The binder covered a mostly helical surface of an SCP2 sterol-binding domain-containing protein from an Alphaproteobacteria bacterium, a patch of hydrophobic side chains mixed with polar ones and edged by acidic residues. The binder was a nanobody, and all three of its CDR loops reached this patch.

Target sequence: MTLDTLIARFQDKLKTHPDFRATVKFDLGADGILLVDSTSRPGKVAAQDGEAQLTLTLAKDLLLGFMAGTKDPNVAYLTGKLKVKGPMGLAMKLNALLED

Starting nanobody sequence: QVQLVESGGGLVQPGGSLRLSCAASGSTLSVLLSGWYRQAPGKQRELVAHILYNGEINYADSVKGRFTISRDNAKNTVYLQMNSLKPEDTAVYYCNEVRGNLVSPRVLNLGFEISWGQGTQVTVSS

The predicted pose of the binder on its target:
Amino acid sequence: MTLDTLIARFQDKLKTHPDFRATVKFDLGADGILLVDSTSRPGKVAAQDGEAQLTLTLAKDLLLGFMAGTKDPNVAYLTGKLKVKGPMGLAMKLNALLED
Amino acid sequence: QVQLVESGGGLVQPGGSLRLSCAASGSTLSVLLSGWYRQAPGKQRELVAHILYNGEINYADSVKGRFTISRDNAKNTVYLQMNSLKPEDTAVYYCNEVRGNLVSPRVLNLGFEISWGQGTQVTVSS
């Protein structure tokens, strides 16, 4: 239910960022896991676990805040509320998914 | 690369005060976080205080109400005012900076430059 909003927003992000090609997992703790796979066309967004090149660990409401422009992802990262695991060169492209 | 130089440490009696300074040079990147850590002999380095570019300040519980962190951006210097010092505050104090090319508070930047100073000794003896 609450992940449906995130799924719809990520699907929209994939449409507006066709050059973004990665598999990204969002570990939202108790709220579940979202898998965003844009390595093929059309890209896929699903509420499921799986292998991914990048893993972001954060609270669901924090992720919604990034996409709404109400939360600063740099502050979240610097304070440990956002954790990013994976190759740094790919991770630097995450704004395709996170920006408002 | 960024060089961080601490000063202001020394020997002080319990109840006394010291002001630590950490001057930065050698970088054009924006300061995203400035902080103070300390390490006593045989212990792990621990956070004392940090200040983020958005103005958020966090203190270790053991120093709340006694220590104050501040930053003077014009002087590229971060300070730690330490009041009501106790023997358990005895440690080497290190300043720390995280710098990066911050385009916007809404754009994640992971290209951070992390720097540490050489440390300054604070000794609080009865």

Every structure and every statement about binding here came from computation, and none from measurement. Positions are numbered sequentially along each chain, without an antibody numbering scheme.

At the start, CDR1 and CDR2 gathered around the target helix bearing N74, V75 and L78. CDR3 ran along the same helix and across to a second one bearing M88, A91 and N95. Each variant added one mutation to the running best, initially the starting nanobody, and was compared with it.

The first mutation was V to G at position 107, in CDR3, and predicted binding was weaker. The valine's backbone had hydrogen-bonded to target N74, whereas the glycine variant could not be placed reliably. Glycine can make the same bond, so the cost may have come from a floppier loop.

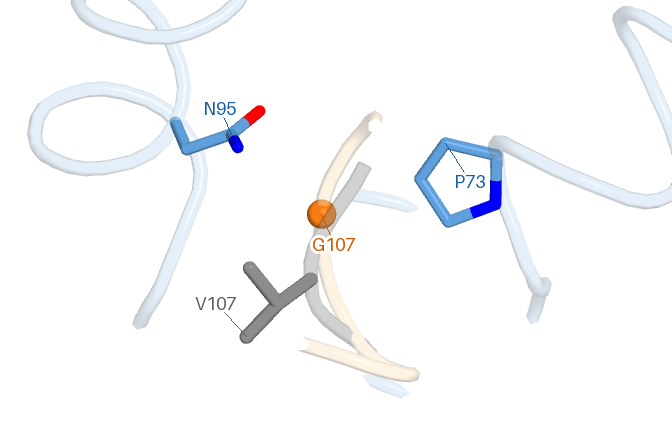
V to G at position 107 near target P73 and N95, with the old side chain gray, the new one orange and target residues blue. Each close-up shows one of several predicted models, with close polar atoms joined by dashes; a bond that most other predictions lack is treated as absent in the text.

In CDR1, L to F at position 33 left predicted affinity about the same. Both side chains rested against target L78, so the larger ring seemed to fit without adding anything. Leucine stayed.

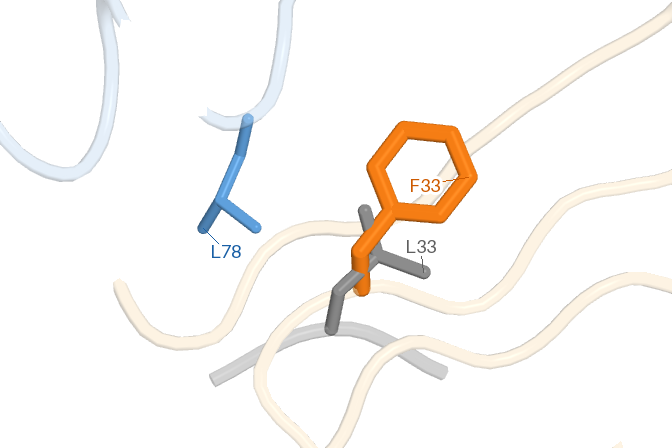
L to F at position 33, beside target L78.

With Y to N at position 53, in CDR2, predicted affinity fell sharply. The tyrosine had hydrogen-bonded to target D72 while its ring covered N74, V75 and L78. The variant had no dependable binding mode, probably because asparagine offers neither that reach nor that nonpolar surface.

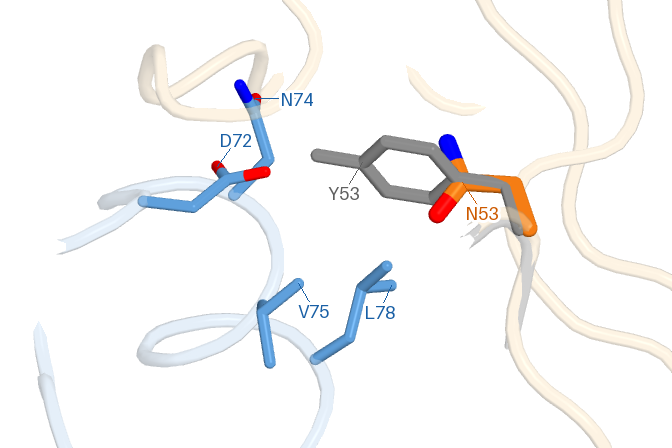
Y to N at position 53, laid onto the earlier design's pose, with target D72, N74, V75 and L78.

L to T at position 102, in CDR3, made little difference to predicted binding and was not kept. The leucine's contact with target N74 disappeared, while binder P105 came to lie against target D72. Either the old contact mattered little or the new one compensated.

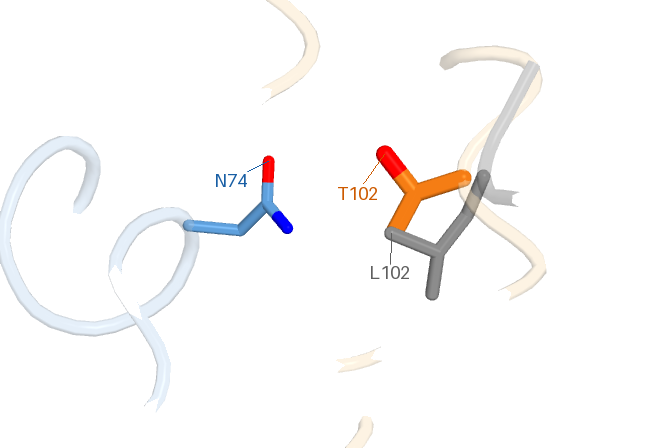
L to T at position 102, near target N74.

Predicted binding was weaker after L to F at position 108, also in CDR3. The leucine had nestled against target P73 and L82, with its backbone hydrogen-bonded to N95. The variant's placement was uncertain, suggesting that a rigid ring suited this spot less well than a branched aliphatic chain.

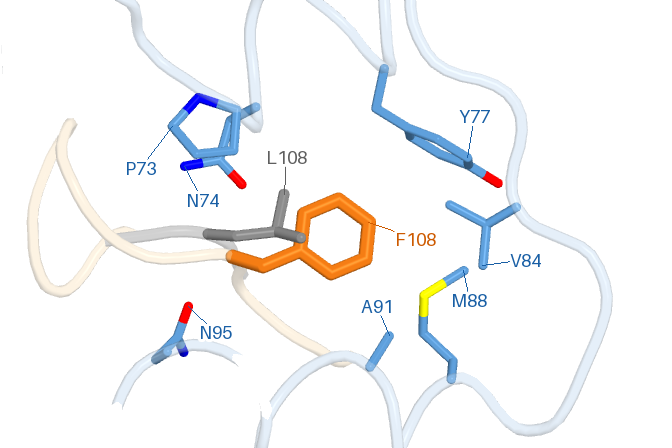
L to F at position 108, among target residues including P73, Y77 and N95.

Further along CDR3, L to Y at position 110 left predicted affinity essentially level. The tyrosine kept the leucine's contact with target M88 but traded Y77 and A91 for M92. Binder V107 and L108 gained contacts with target N95 and Y77 respectively, while binder F112 lost target L78. These shifts apparently balanced out, and leucine was retained.

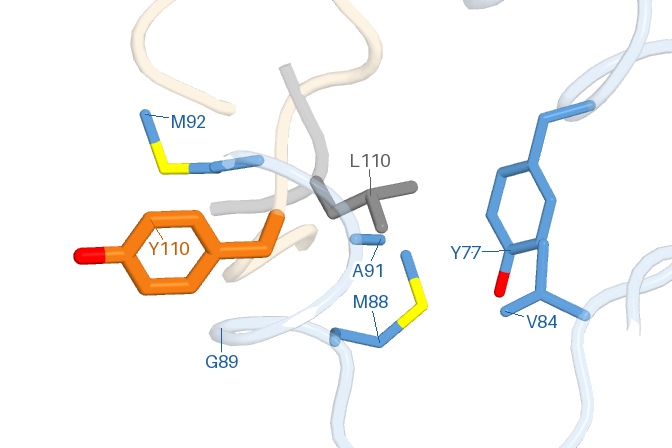
L to Y at position 110, with target Y77, M88, A91 and M92.

R to H at position 106, in CDR3, gave comparable predicted binding and was set aside. The arginine had touched target G69 and formed a salt bridge with D100. Histidine lost the bridge but stayed against G69 and hydrogen-bonded to its backbone, so one polar anchor may have replaced another.

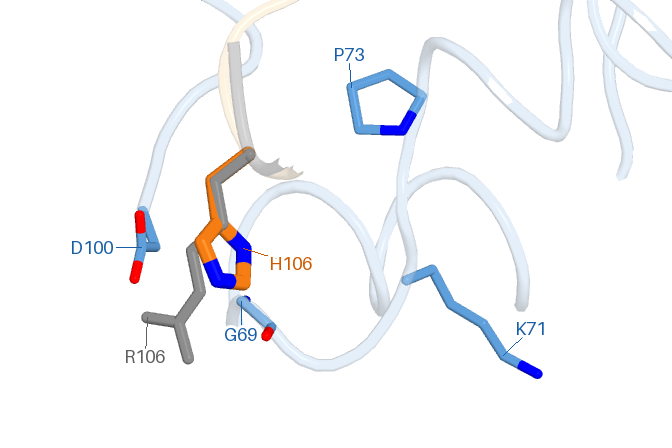
R to H at position 106, near target G69 and D100.

Back in CDR1, L to N at position 33 made predicted binding much weaker. The leucine had met target L78, but no trustworthy complex emerged with asparagine. Since phenylalanine had been tolerated, hydrophobic character probably mattered more here than exact shape.

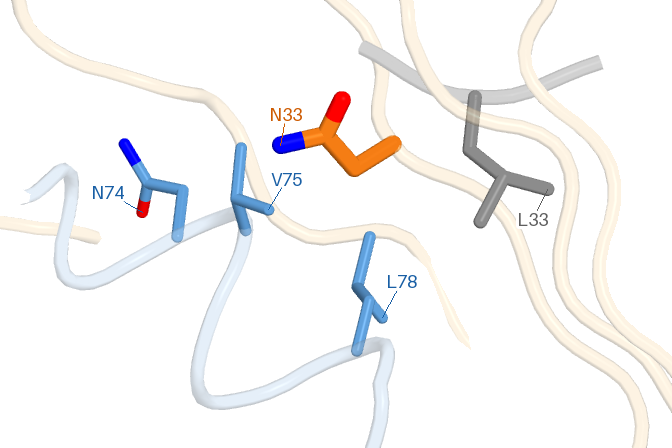
L to N at position 33, with target N74, V75 and L78.

Predicted affinity rose with V to R at position 107. The backbone hydrogen bond to target N74 survived, and the longer side chain lay along N95 and formed a salt bridge with E99. A positive charge had reached an acidic residue that valine left unused, which likely explained the gain. This variant became the running best.

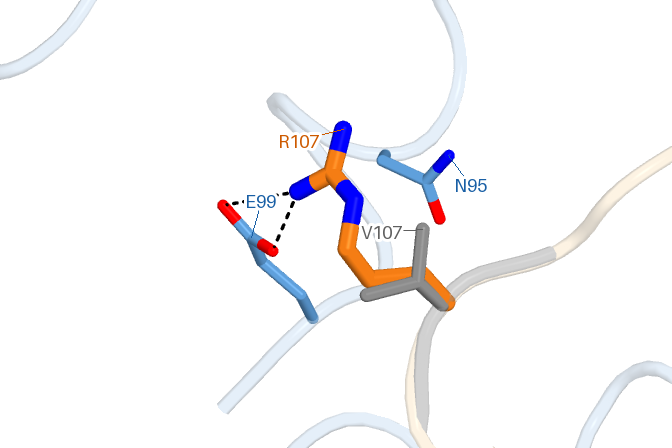
V to R at position 107, with target N95 and E99.

After L to N at position 108, predicted affinity dropped steeply. The leucine had sat against target P73 and L82, and the variant found no convincing position on the target. An amide in these nonpolar surroundings would probably give up its bonds to water for little in return.

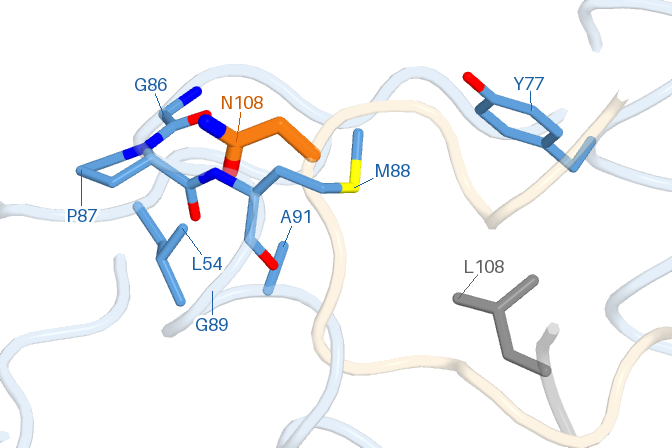
L to N at position 108, laid onto the earlier design's pose, near target Y77, M88 and A91.

G to D at position 111, in CDR3, left predicted binding much as it was. Neither residue made a lasting contact with the target, and the running best kept its glycine.

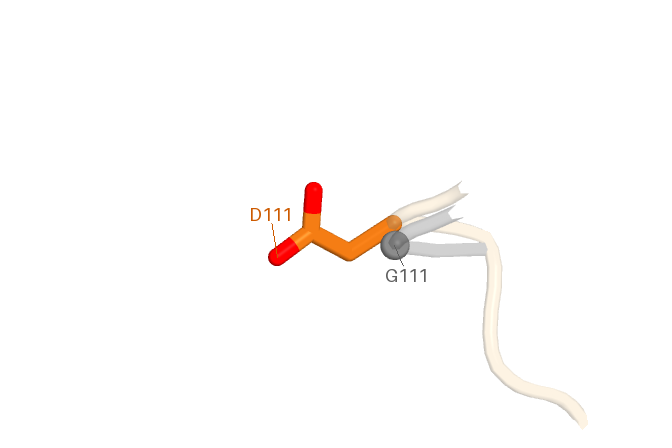
G to D at position 111, with no target residue close enough to be drawn.

Next door, F to L at position 112 made predicted binding stronger. The phenylalanine had touched target Y77 and L78, while the leucine touched only Y77. The contacts did not explain the gain, though a smaller side chain may have let the loop settle more comfortably. The mutation joined R107 in the running best.

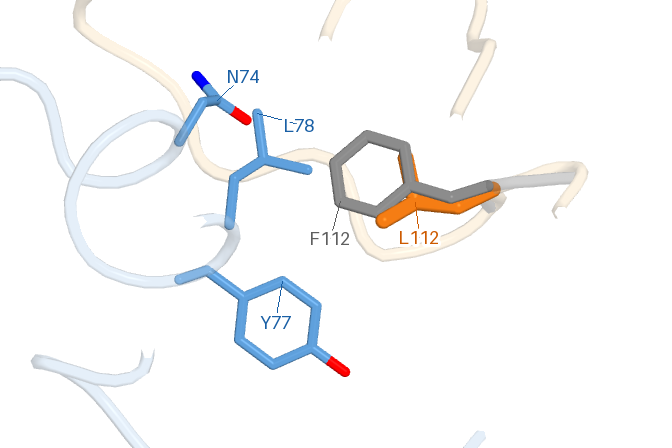
F to L at position 112, with target N74, Y77 and L78.

In CDR2, N to G at position 54 brought a large fall in predicted affinity. The asparagine's contact with target V75 vanished, and neighboring binder Y53 lost V75 too. The asparagine may therefore have both covered the target and held the loop in shape for the tyrosine.

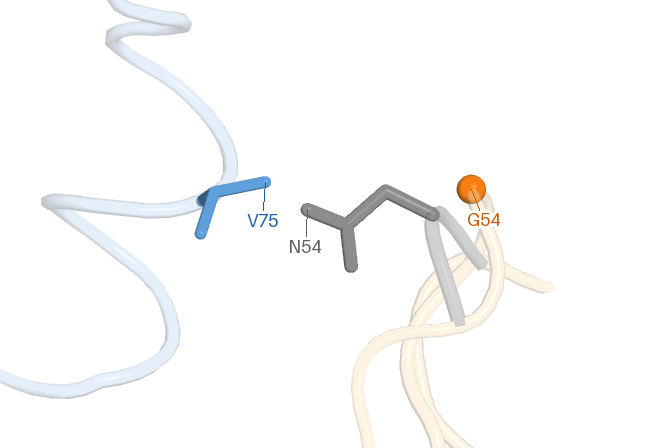
N to G at position 54, beside target V75.

R to W at position 107 left predicted binding far weaker. The arginine had engaged target N74, N95 and E99, whereas the tryptophan variant could not be positioned with any assurance. Lost charge alone seemed an incomplete explanation, since uncharged valine had supported a complex, so the bulky ring probably also fitted poorly.

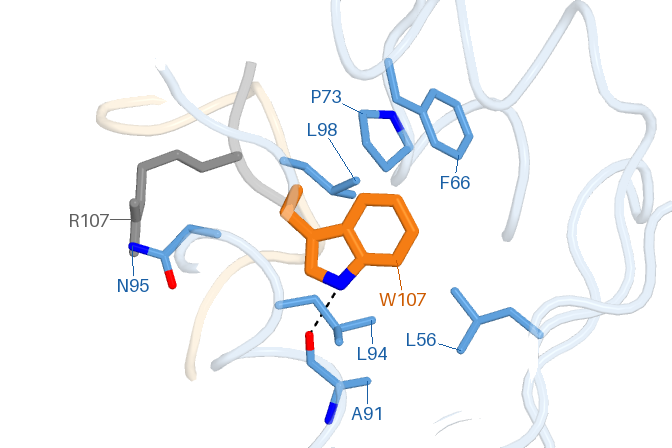
R to W at position 107, among target residues including P73, N95 and L98.

Predicted affinity fell with V to L at position 98, near the start of CDR3. Both residues touched target L78, so the contacts offered no clear reason. The extra carbon may have crowded a spot shared with binder L33 and Y53.

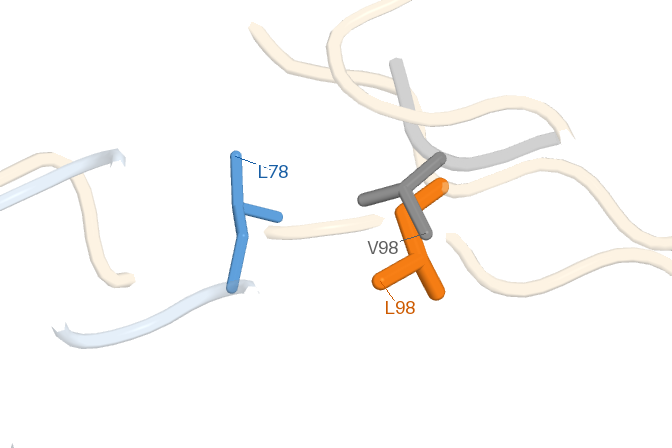
V to L at binder position 98, beside target L78.

With R to G at position 106, predicted binding was weaker. In the running best, the arginine hydrogen-bonded to the backbone of target G69 and formed a salt bridge with D100. Glycine merely grazed target D72, P73, N95 and E99. Taken with the histidine variant, this suggested a need for some polar anchor, though not necessarily a salt bridge.

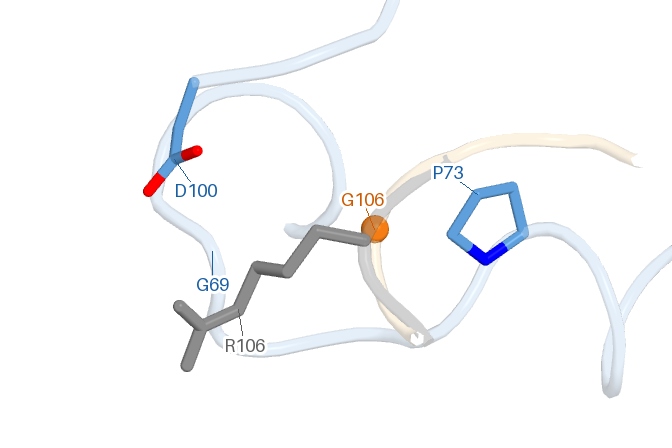
R to G at position 106, with target G69, P73 and D100.

L to Q at position 108 lowered predicted affinity greatly. The leucine by then touched target Y77 as well as P73 and L82, and the glutamine variant yielded no reliable arrangement. Both amides had fared worse than phenylalanine, which pointed to hydrophobicity as the first requirement and shape as the second.

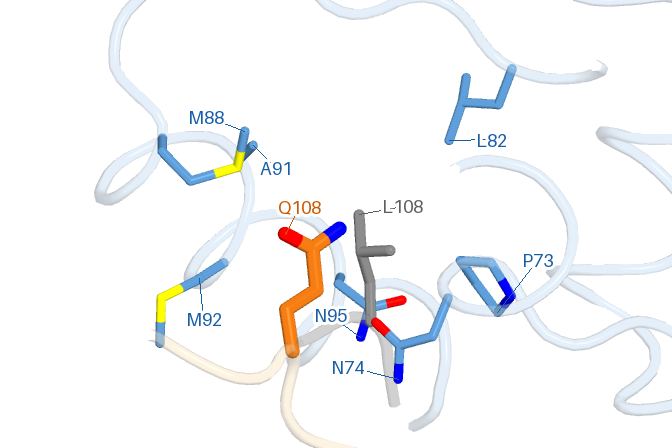
L to Q at position 108, among target residues including P73, L82 and N95.

Predicted binding was weaker with R to S at position 107. Serine kept the backbone bond to target N74 and hydrogen-bonded to E99, but lost the contact with N95. A short, neutral side chain apparently could not match arginine's combination of length and charge.

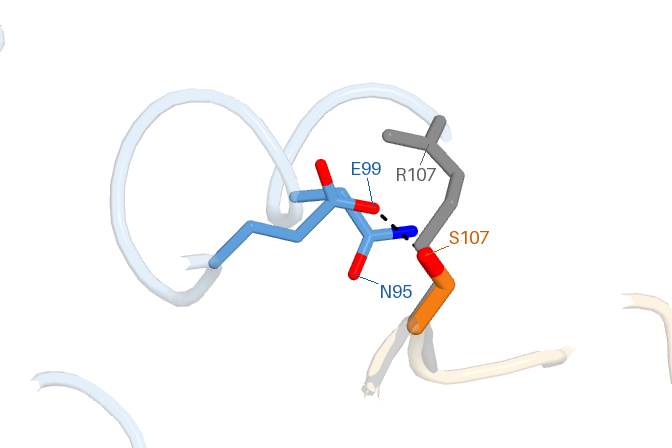
R to S at position 107, with target N95 and E99.

G to D at position 111 was then tried on the running best that carried L112, and predicted affinity rose. Glycine had made no lasting contact, and aspartate only brushed target M92, too little to explain the gain. Aspartate may have steadied the loop. Because the same mutation had been neutral beside F112, its effect seemed to depend on its neighbor. It was kept.

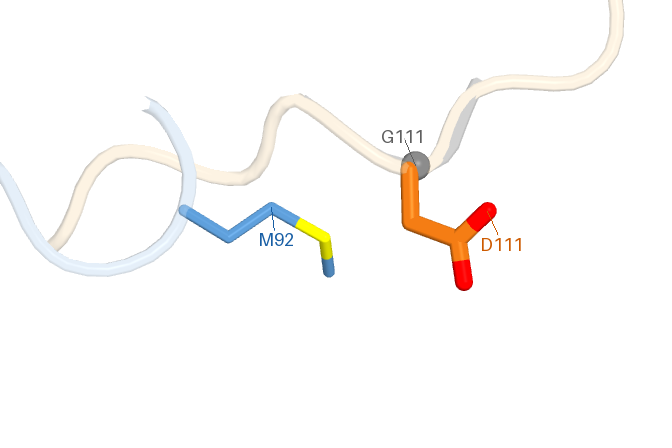
G to D at position 111, near target M92.

The best design overall carried three CDR3 mutations: V to R at position 107, G to D at position 111 and F to L at position 112. Its predicted binding was much stronger than that of the starting nanobody, and its interface was modelled with confidence.

Final nanobody sequence: QVQLVESGGGLVQPGGSLRLSCAASGSTLSVLLSGWYRQAPGKQRELVAHILYNGEINYADSVKGRFTISRDNAKNTVYLQMNSLKPEDTAVYYCNEVRGNLVSPRRLNLDLEISWGQGTQVTVSS

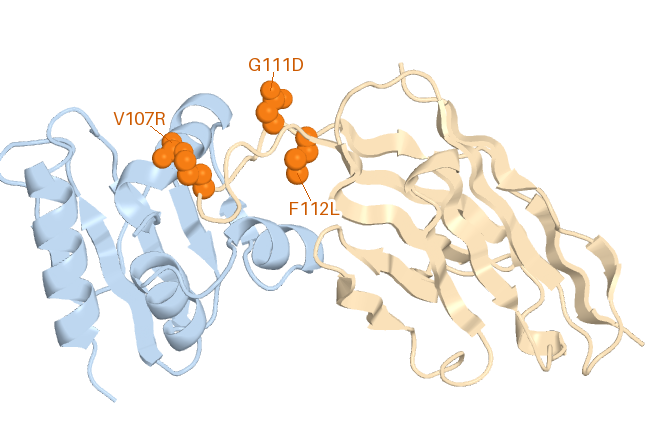
The whole final complex, with the target pale blue, the binder pale orange and the side chains that differ from the start as orange spheres.

Against this target, the predictions favored hydrophobic cover for the nonpolar patch and polar anchors around it. Target V75 and L78 were best served by leucine or phenylalanine at binder position 33, tyrosine at 53, asparagine at 54 and compact valine at 98. Target P73, Y77 and L82 called for leucine at binder position 108. Binder position 110 accepted leucine or tyrosine against target M88, while leucine was preferred to phenylalanine at 112, with aspartate beside it at 111. At the acidic edge, the predictions favored arginine at binder position 107 to pair with target E99, and arginine or histidine at 106 near target G69 and D100. The changes they disfavored in the binder were amides at 33, 53 or 108, glycine at 54, 106 or 107, serine in place of arginine at 107, and extra bulk from leucine at 98, tryptophan at 107 or phenylalanine at 108.